Scientist: The target is an ABM domain-containing protein from Rhodobacterales: MGVIHLTGTLRCAPDQQQNVRDALPDHIALTRAEPGCLEFEVVETAPGLFAVSELFSDQAAFDAHQTRTRASAWFAVSEGMVREYKITTV

The starting minibinder is: SELERIDLDPEEREVLERKVEELRRQGKLSDEMIRFYASLIPEELAKRIFRAMLREGGPDPSKVYPIFFTITAAKLLAARARAQQ

The two are predicted to dock like this:
């Protein structure tokens, strides 16, 4: 079983940008505390455009992350964002 | 070719190249890994990420953003190789 690598972008509407910025620190901290999260990086490259890179030790860790995320405050804040990402096993 | 020079000044580019060579010497980045990481994002996004890392990452952005630093460095190196053909 290999490491799961997700890379991509998230884009939000102008009226959502501050809500997203306010919610990101907790989302990042909670994600980094998850068992099997090796790295979780988010950087805003332009107003409302966020680049993300995630590394998880195996598929089970990645699935657990997705489950926690779907139940989190971050999910509600980010629901309308446009996502473009690529998942690879390394 | 114009992609290498338009978005990064020479000092920014040299800093990035020096960090890539350091990682390569440490065995953390092979030619094959460079091609892989360079394939993950388009060049324009890589340049935007690099600048954002320099702005947000404090004195050592490669410690704050180890994966994005590797990806952007790999993309820059791949773009240079293509432009030199």
């Amino acid at each position: 079983m290999g490491v799961i690598h997700l890379t991509g972008t998230l884009r939000c509407a102008p009226d959502q940008q501050q809500n997203v910025r306010d919610a990101l620190p907790d989302h990042i901290a909670l994600t980094r505390a998850e068992p099997g999260c090796l790295e979780f990086e988010v950087v805003e490259t332009a107003p409302g455009l966020f680049a993300v890179s995630e590394l998880f030790s195996d598929q089970a860790a990645f699935d657990a992350h997705q489950t926690r995320t779907r139940a989190s405050a971050w999910f509600a804040v980010s629901e309308g964002m446009v996502r473009e990402y690529k998942i690879t096993t390394v | 070719s114009e992609l290498e020079r338009i978005d990064l000044d020479p000092e920014e580019r040299e800093v990035l190249e020096r960090k890539v060579e350091e990682l390569r010497r440490q065995g953390k980045l092979s030619d094959e890994m460079i091609r892989f990481y360079a394939s993950l994002i388009p060049e324009e996004l890589a340049k935007r990420i690099f600048r954002a890392m320099l702005r947000e990452g404090g004195p050592d952005p490669s410690k704050v953003y180890p994966i994005f630093f590797t990806i952007t460095a790999a993309k820059l190196l791949a773009a240079r190789a293509r432009a030199q053909q």

Colleague: Every structure and outcome here is a model's prediction, untested by experiment.

Scientist: What does P66S do? The binder's Pro66, in helix 4, only grazes the target's Glu39 and Glu41.

Colleague: It scores far below the starting design, which remains our reference, the design to beat. The model cannot place this variant with confidence. Proline's rigid ring may matter more for shaping the start of the helix than for touching the target.

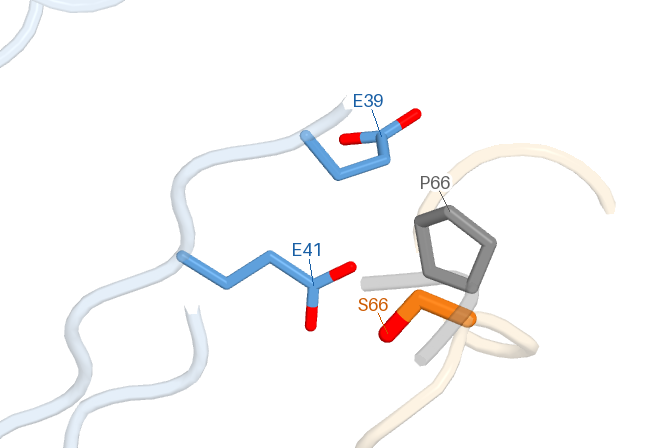
P66S is overlaid on the reference pose near Glu39 and Glu41, with the old side chain gray, the new one orange and target residues blue. Only one of the repeated predictions is pictured each time, with dashes for its possible hydrogen bonds; the text follows the consensus of the predictions, so the two can differ.

Scientist: And S62L? The binder's Ser62 sits in a loop, with no steady target contact.

Colleague: Predicted binding is stronger, so this becomes the reference. Leu62 makes no lasting contact either. Elsewhere, binder Ala52 replaces Arg48 against target Thr45, and binder Ile67 loses touch with target Leu55. The effect may be indirect, since these contacts don't clearly explain it.

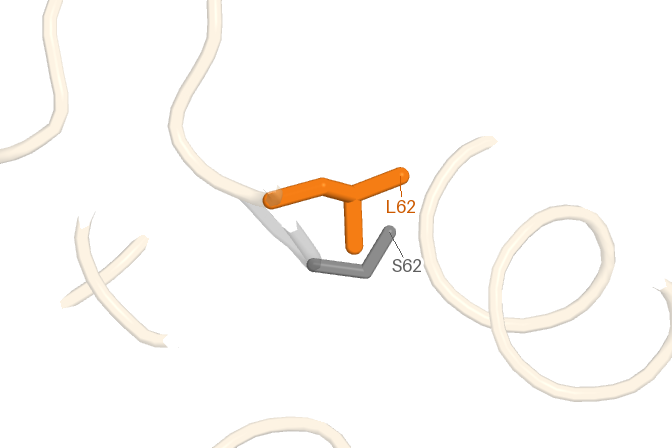
S62L is shown with no target residue close enough to draw.

Scientist: What about F68Y? In helix 4, Phe68 makes a backbone hydrogen bond to target Glu41 and nestles against Glu41, Val43, Ala51, Val52 and Ser53.

Colleague: That is a large predicted loss, with no reliable pose. Tyrosine adds only a hydroxyl, which suggests this partly nonpolar patch lacks the room or a suitable partner for one.

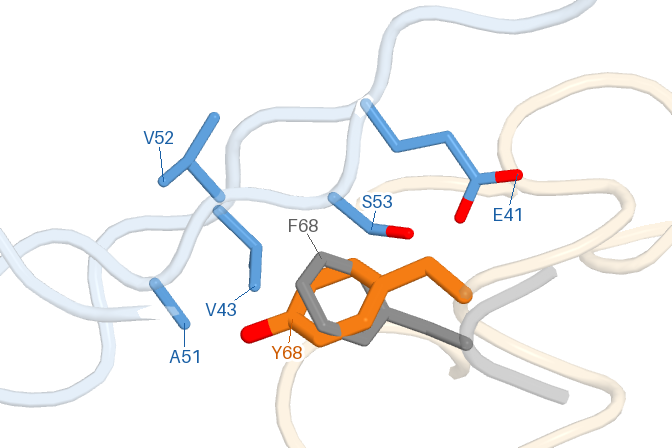
F68Y is overlaid on the reference pose by target Glu41, Val43, Ala51, Val52 and Ser53.

Scientist: How does F68R fare on that same patch?

Colleague: It scores far below the reference, and its placement is uncertain. Arginine probably loses the ring's flat packing while bringing a charge that is costly to bury.

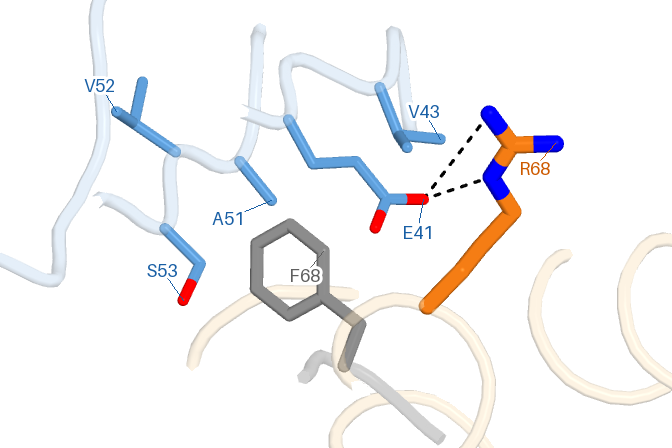
F68R appears beside target Glu41, Val43, Ala51, Val52 and Ser53.

Scientist: In helix 2, Ser39 has a backbone hydrogen bond with target Lys86. What happens with S39D?

Colleague: Predicted binding is much weaker, and no dependable complex emerges. A nearby lysine doesn't guarantee a useful salt bridge. Aspartate may be too large, or too costly to strip of water, so close to the target's strand.

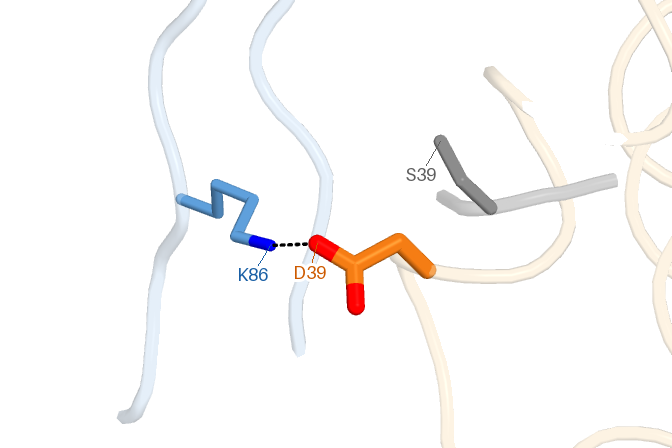
S39D is shown next to target Lys86.

Scientist: And F68L, replacing the ring that lies against target Val43 and Ala51?

Colleague: By the model, it is far less likely to bind, and it has no clear pose. Being nonpolar seems insufficient here, as leucine probably cannot cover the surface the ring does.

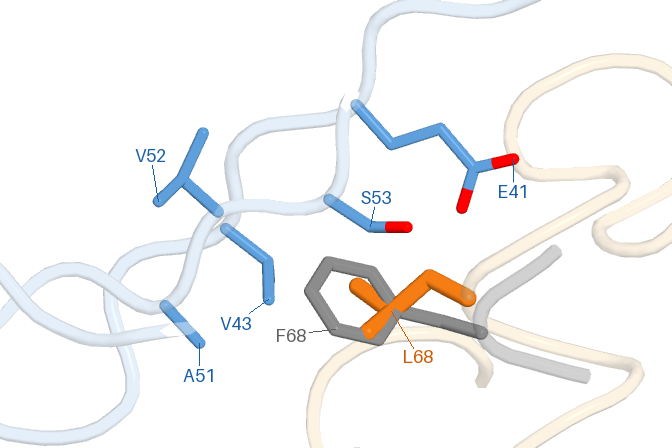
F68L is superimposed on the reference pose near target Glu41, Val43, Ala51, Val52 and Ser53.

Scientist: What if F68H puts a different ring on that patch?

Colleague: The variant scores far below the reference, without a convincing placement. Histidine is flat, but smaller and more polar, so it likely matches the valines and alanine poorly.

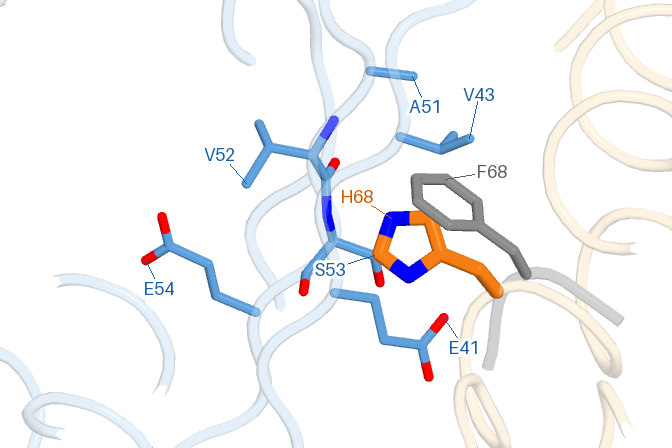
F68H is laid onto the reference pose near target Glu41, Val43 and Ala51 through Glu54.

Scientist: Leu40, in helix 2, rests against target Thr7. How does L40H do?

Colleague: It brings a large predicted loss and leaves the pose unresolved. Leucine can pack against threonine's methyl group, and a polar ring may be a poor substitute.

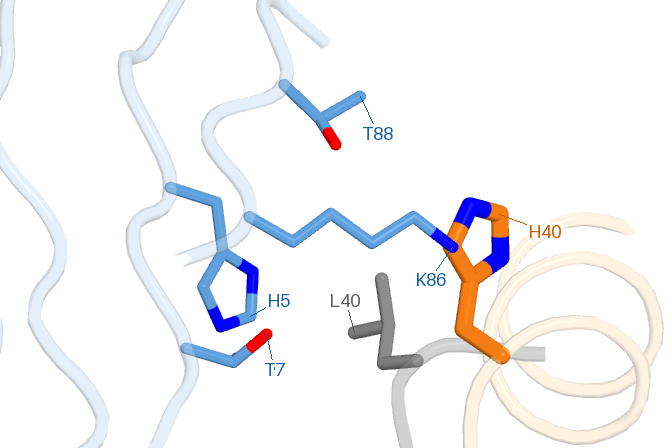
L40H is overlaid on the reference pose among target His5, Thr7, Lys86 and Thr88.

Scientist: What about P66K? In the current reference, Pro66 lies against target Glu39 and Glu41.

Colleague: Predicted binding is far weaker, with no trustworthy pose, despite those acidic neighbours. Since serine also loses, proline's backbone constraint looks more valuable than a complementary charge.

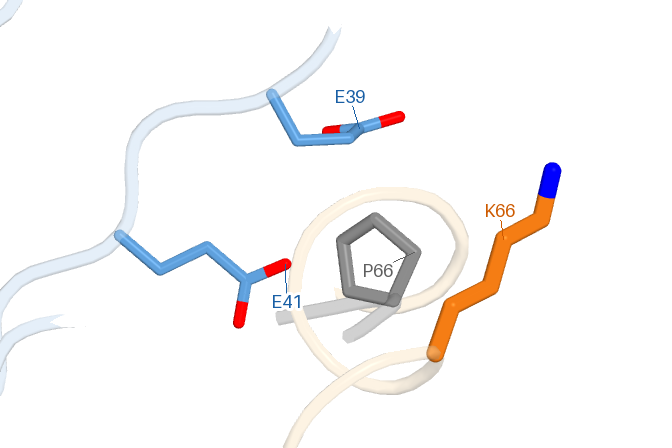
P66K is superimposed on the reference pose beside target Glu39 and Glu41.

Scientist: And L40F, at the leucine that meets target Thr7?

Colleague: It scores far below the reference, and the model cannot settle on an interface. Both polar and nonpolar rings lose here, suggesting that the site suits leucine's branched shape.

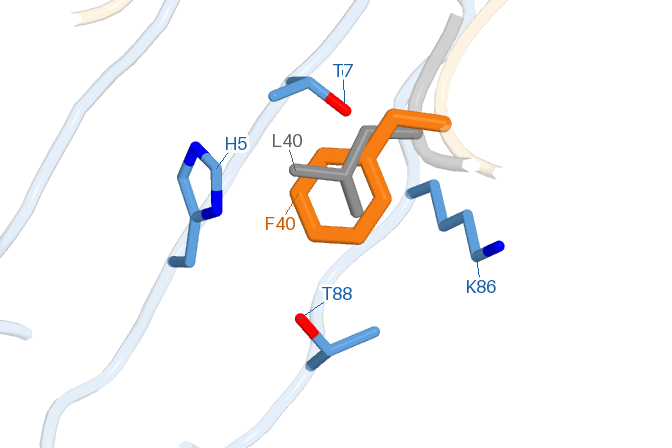
L40F appears among target His5, Thr7, Lys86 and Thr88.

Scientist: In helix 3, Ile49 touches target Ala51. What does I49N do?

Colleague: The model finds it much less likely to bind and offers no firm pose. Asparagine would put a polar amide into a nonpolar contact, probably leaving its hydrogen bonds unsatisfied.

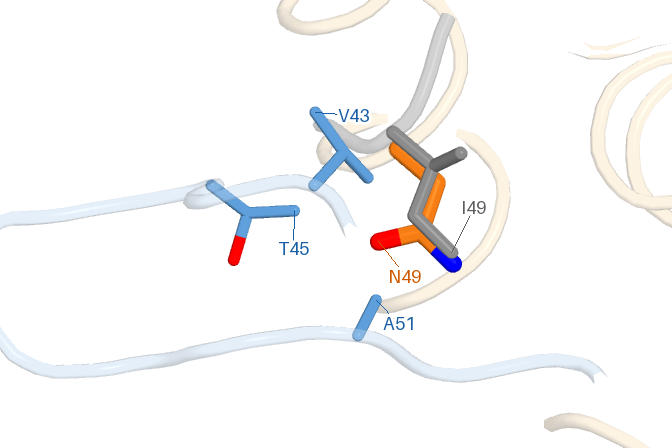
I49N is shown with target Val43, Thr45 and Ala51.

Scientist: How about A52L? The binder's Ala52, also in helix 3, sits against target Thr45.

Colleague: That swap is a large predicted loss, with the placement in doubt. The helix may approach the target too closely here to accommodate leucine.

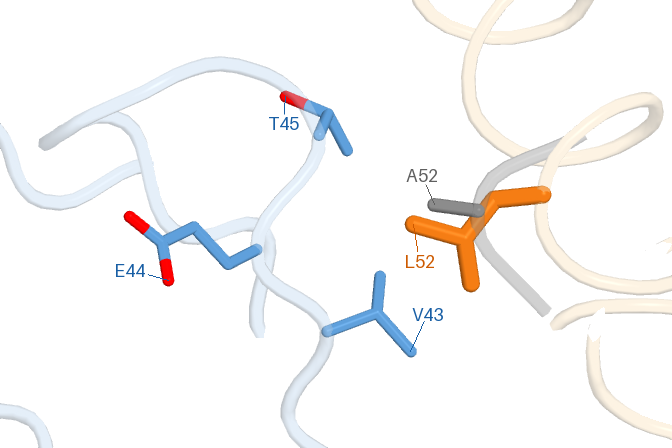
A52L appears beside target Val43, Glu44 and Thr45.

Scientist: The binder's loop residue Tyr65 leans on target Glu41 and Val43. What comes of Y65R?

Colleague: Predicted binding is much weaker, and no clear arrangement results. Arginine could in principle pair with the glutamate, but that apparently cannot replace the broad packing of an aromatic ring.

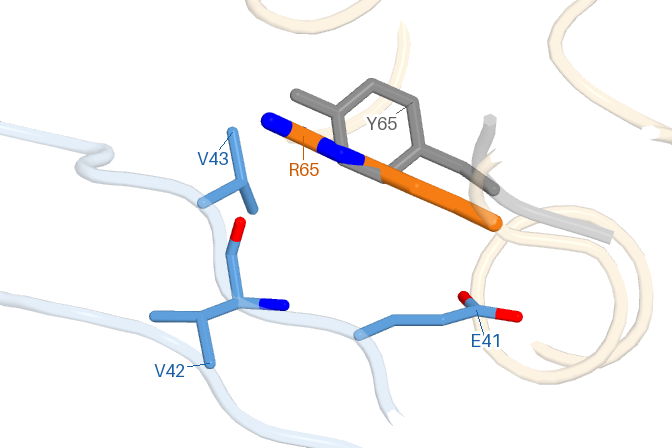
Y65R is laid onto the reference pose by target Glu41, Val42 and Val43.

Scientist: And L62P, at the loop leucine with no steady target contact?

Colleague: It scores far below the reference and cannot be placed reliably, so Leu62 stays. Contacts don't explain this. Proline may force a loop shape that displaces the binder's nearby interface residues.

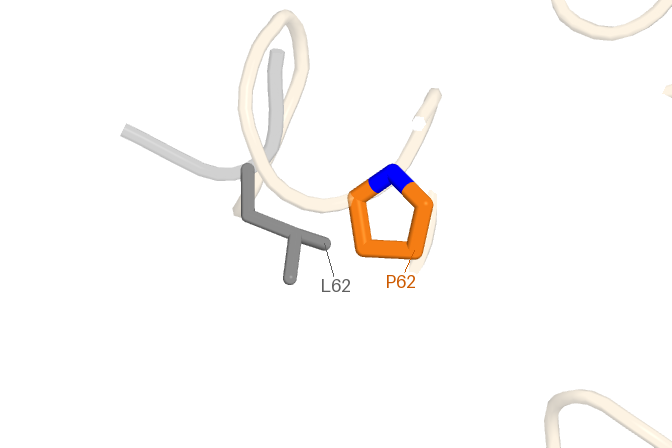
L62P is shown without target residues, as none lies close enough.

Scientist: In helix 4, Ile67 presses against target Glu39 and Glu41, with a backbone hydrogen bond to Glu41. What about I67T?

Colleague: This is a predicted gain, and the reference now carries S62L/I67T. Thr67 gives up that packing but keeps the backbone bond and adds a hydrogen bond to Glu41. A hydroxyl probably suits this acidic spot better than a hydrocarbon does.

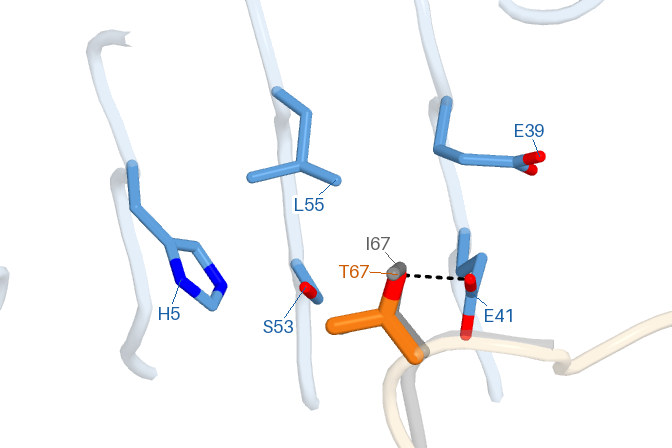
I67T appears with target His5, Glu39, Glu41, Ser53 and Leu55.

Scientist: Leu45, in helix 3, contacts target Thr9. How does L45F fare?

Colleague: By the model, it is far less likely to bind, and its pose is uncertain. The larger, stiffer ring may not fit between the helix and the target's strand.

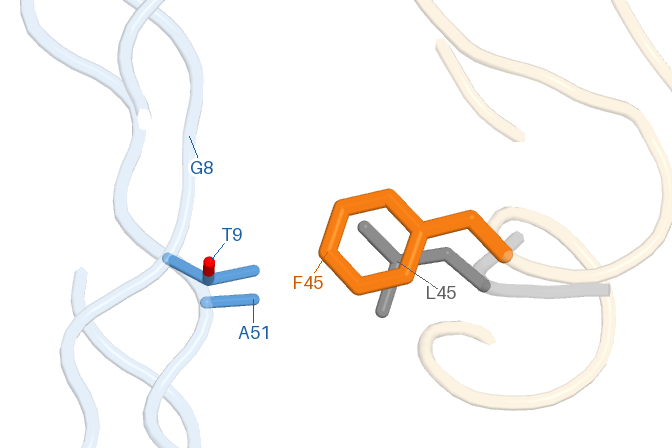
L45F is shown near target Gly8, Thr9 and Ala51.

Scientist: What does F36Y do? Phe36, in helix 2, lies across target Thr88 and Val90.

Colleague: It scores above the reference and is carried forward. Tyr36 keeps both contacts, and also touches target His5 and forms a hydrogen bond with it. The likely benefit is that the hydroxyl finds a partner without sacrificing the ring's packing.

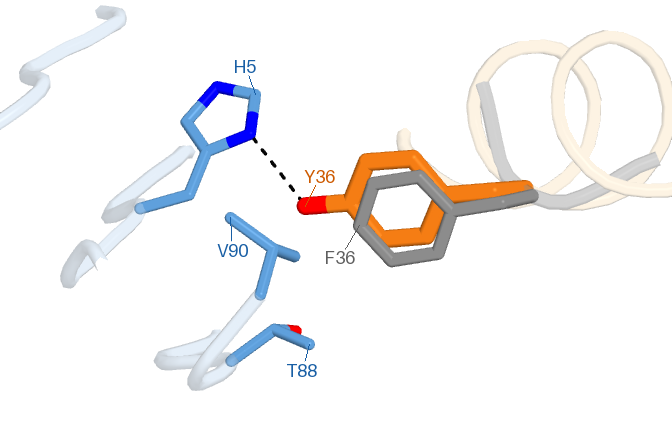
F36Y appears beside target His5, Thr88 and Val90.

Scientist: And F68V? Phe68 still covers the target patch around Val43 and Ala51, with its backbone bond to Glu41.

Colleague: Predicted binding is far weaker, with no dependable pose. Valine is probably too short to fill the space, which fits the other swaps here in pointing to a need for phenylalanine's shape and nonpolar character.

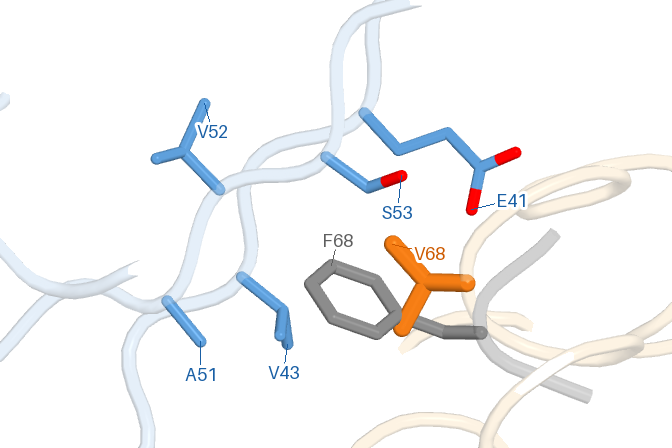
F68V is overlaid on the reference pose by target Glu41, Val43, Ala51, Val52 and Ser53.

Scientist: Which variant ranks highest overall?

Colleague: F36Y/S62L/I67T scores far above the start and has a confidently predicted interface. Its sequence is: SELERIDLDPEEREVLERKVEELRRQGKLSDEMIRYYASLIPEELAKRIFRAMLREGGPDPLKVYPTFFTITAAKLLAARARAQQ

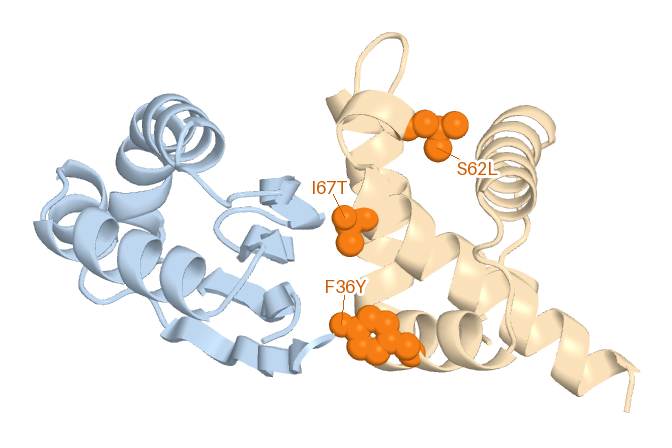
The whole final complex shows the target in pale blue and the binder in pale orange, with the F36Y/S62L/I67T side chains as orange spheres.

Scientist: So what does this target want from a binder?

Colleague: The predictions favor closely fitted packing against its strands. On the binder, that means phenylalanine at 68 for the patch around target Val43 and Ala51, with aromatic Tyr65 alongside. Branched, nonpolar Leu40, Leu45 and Ile49 meet target Thr7, Thr9 and Ala51, respectively.

They also favor hydroxyls where a partner is within reach: Tyr36 for target His5, and Thr67 for target Glu41. The binder's Ser39 and Ala52 are best kept small, Pro66 rigid, and position 62 a leucine, although it makes no steady contact.

The swaps to avoid, by the model, are rings at 40 or 45, extra bulk at 52, a polar residue at 49, proline at 62 and replacements for Phe68, even tyrosine. Charges at 39, 65 or 66 also bring large predicted losses, despite an opposite charge nearby on the target.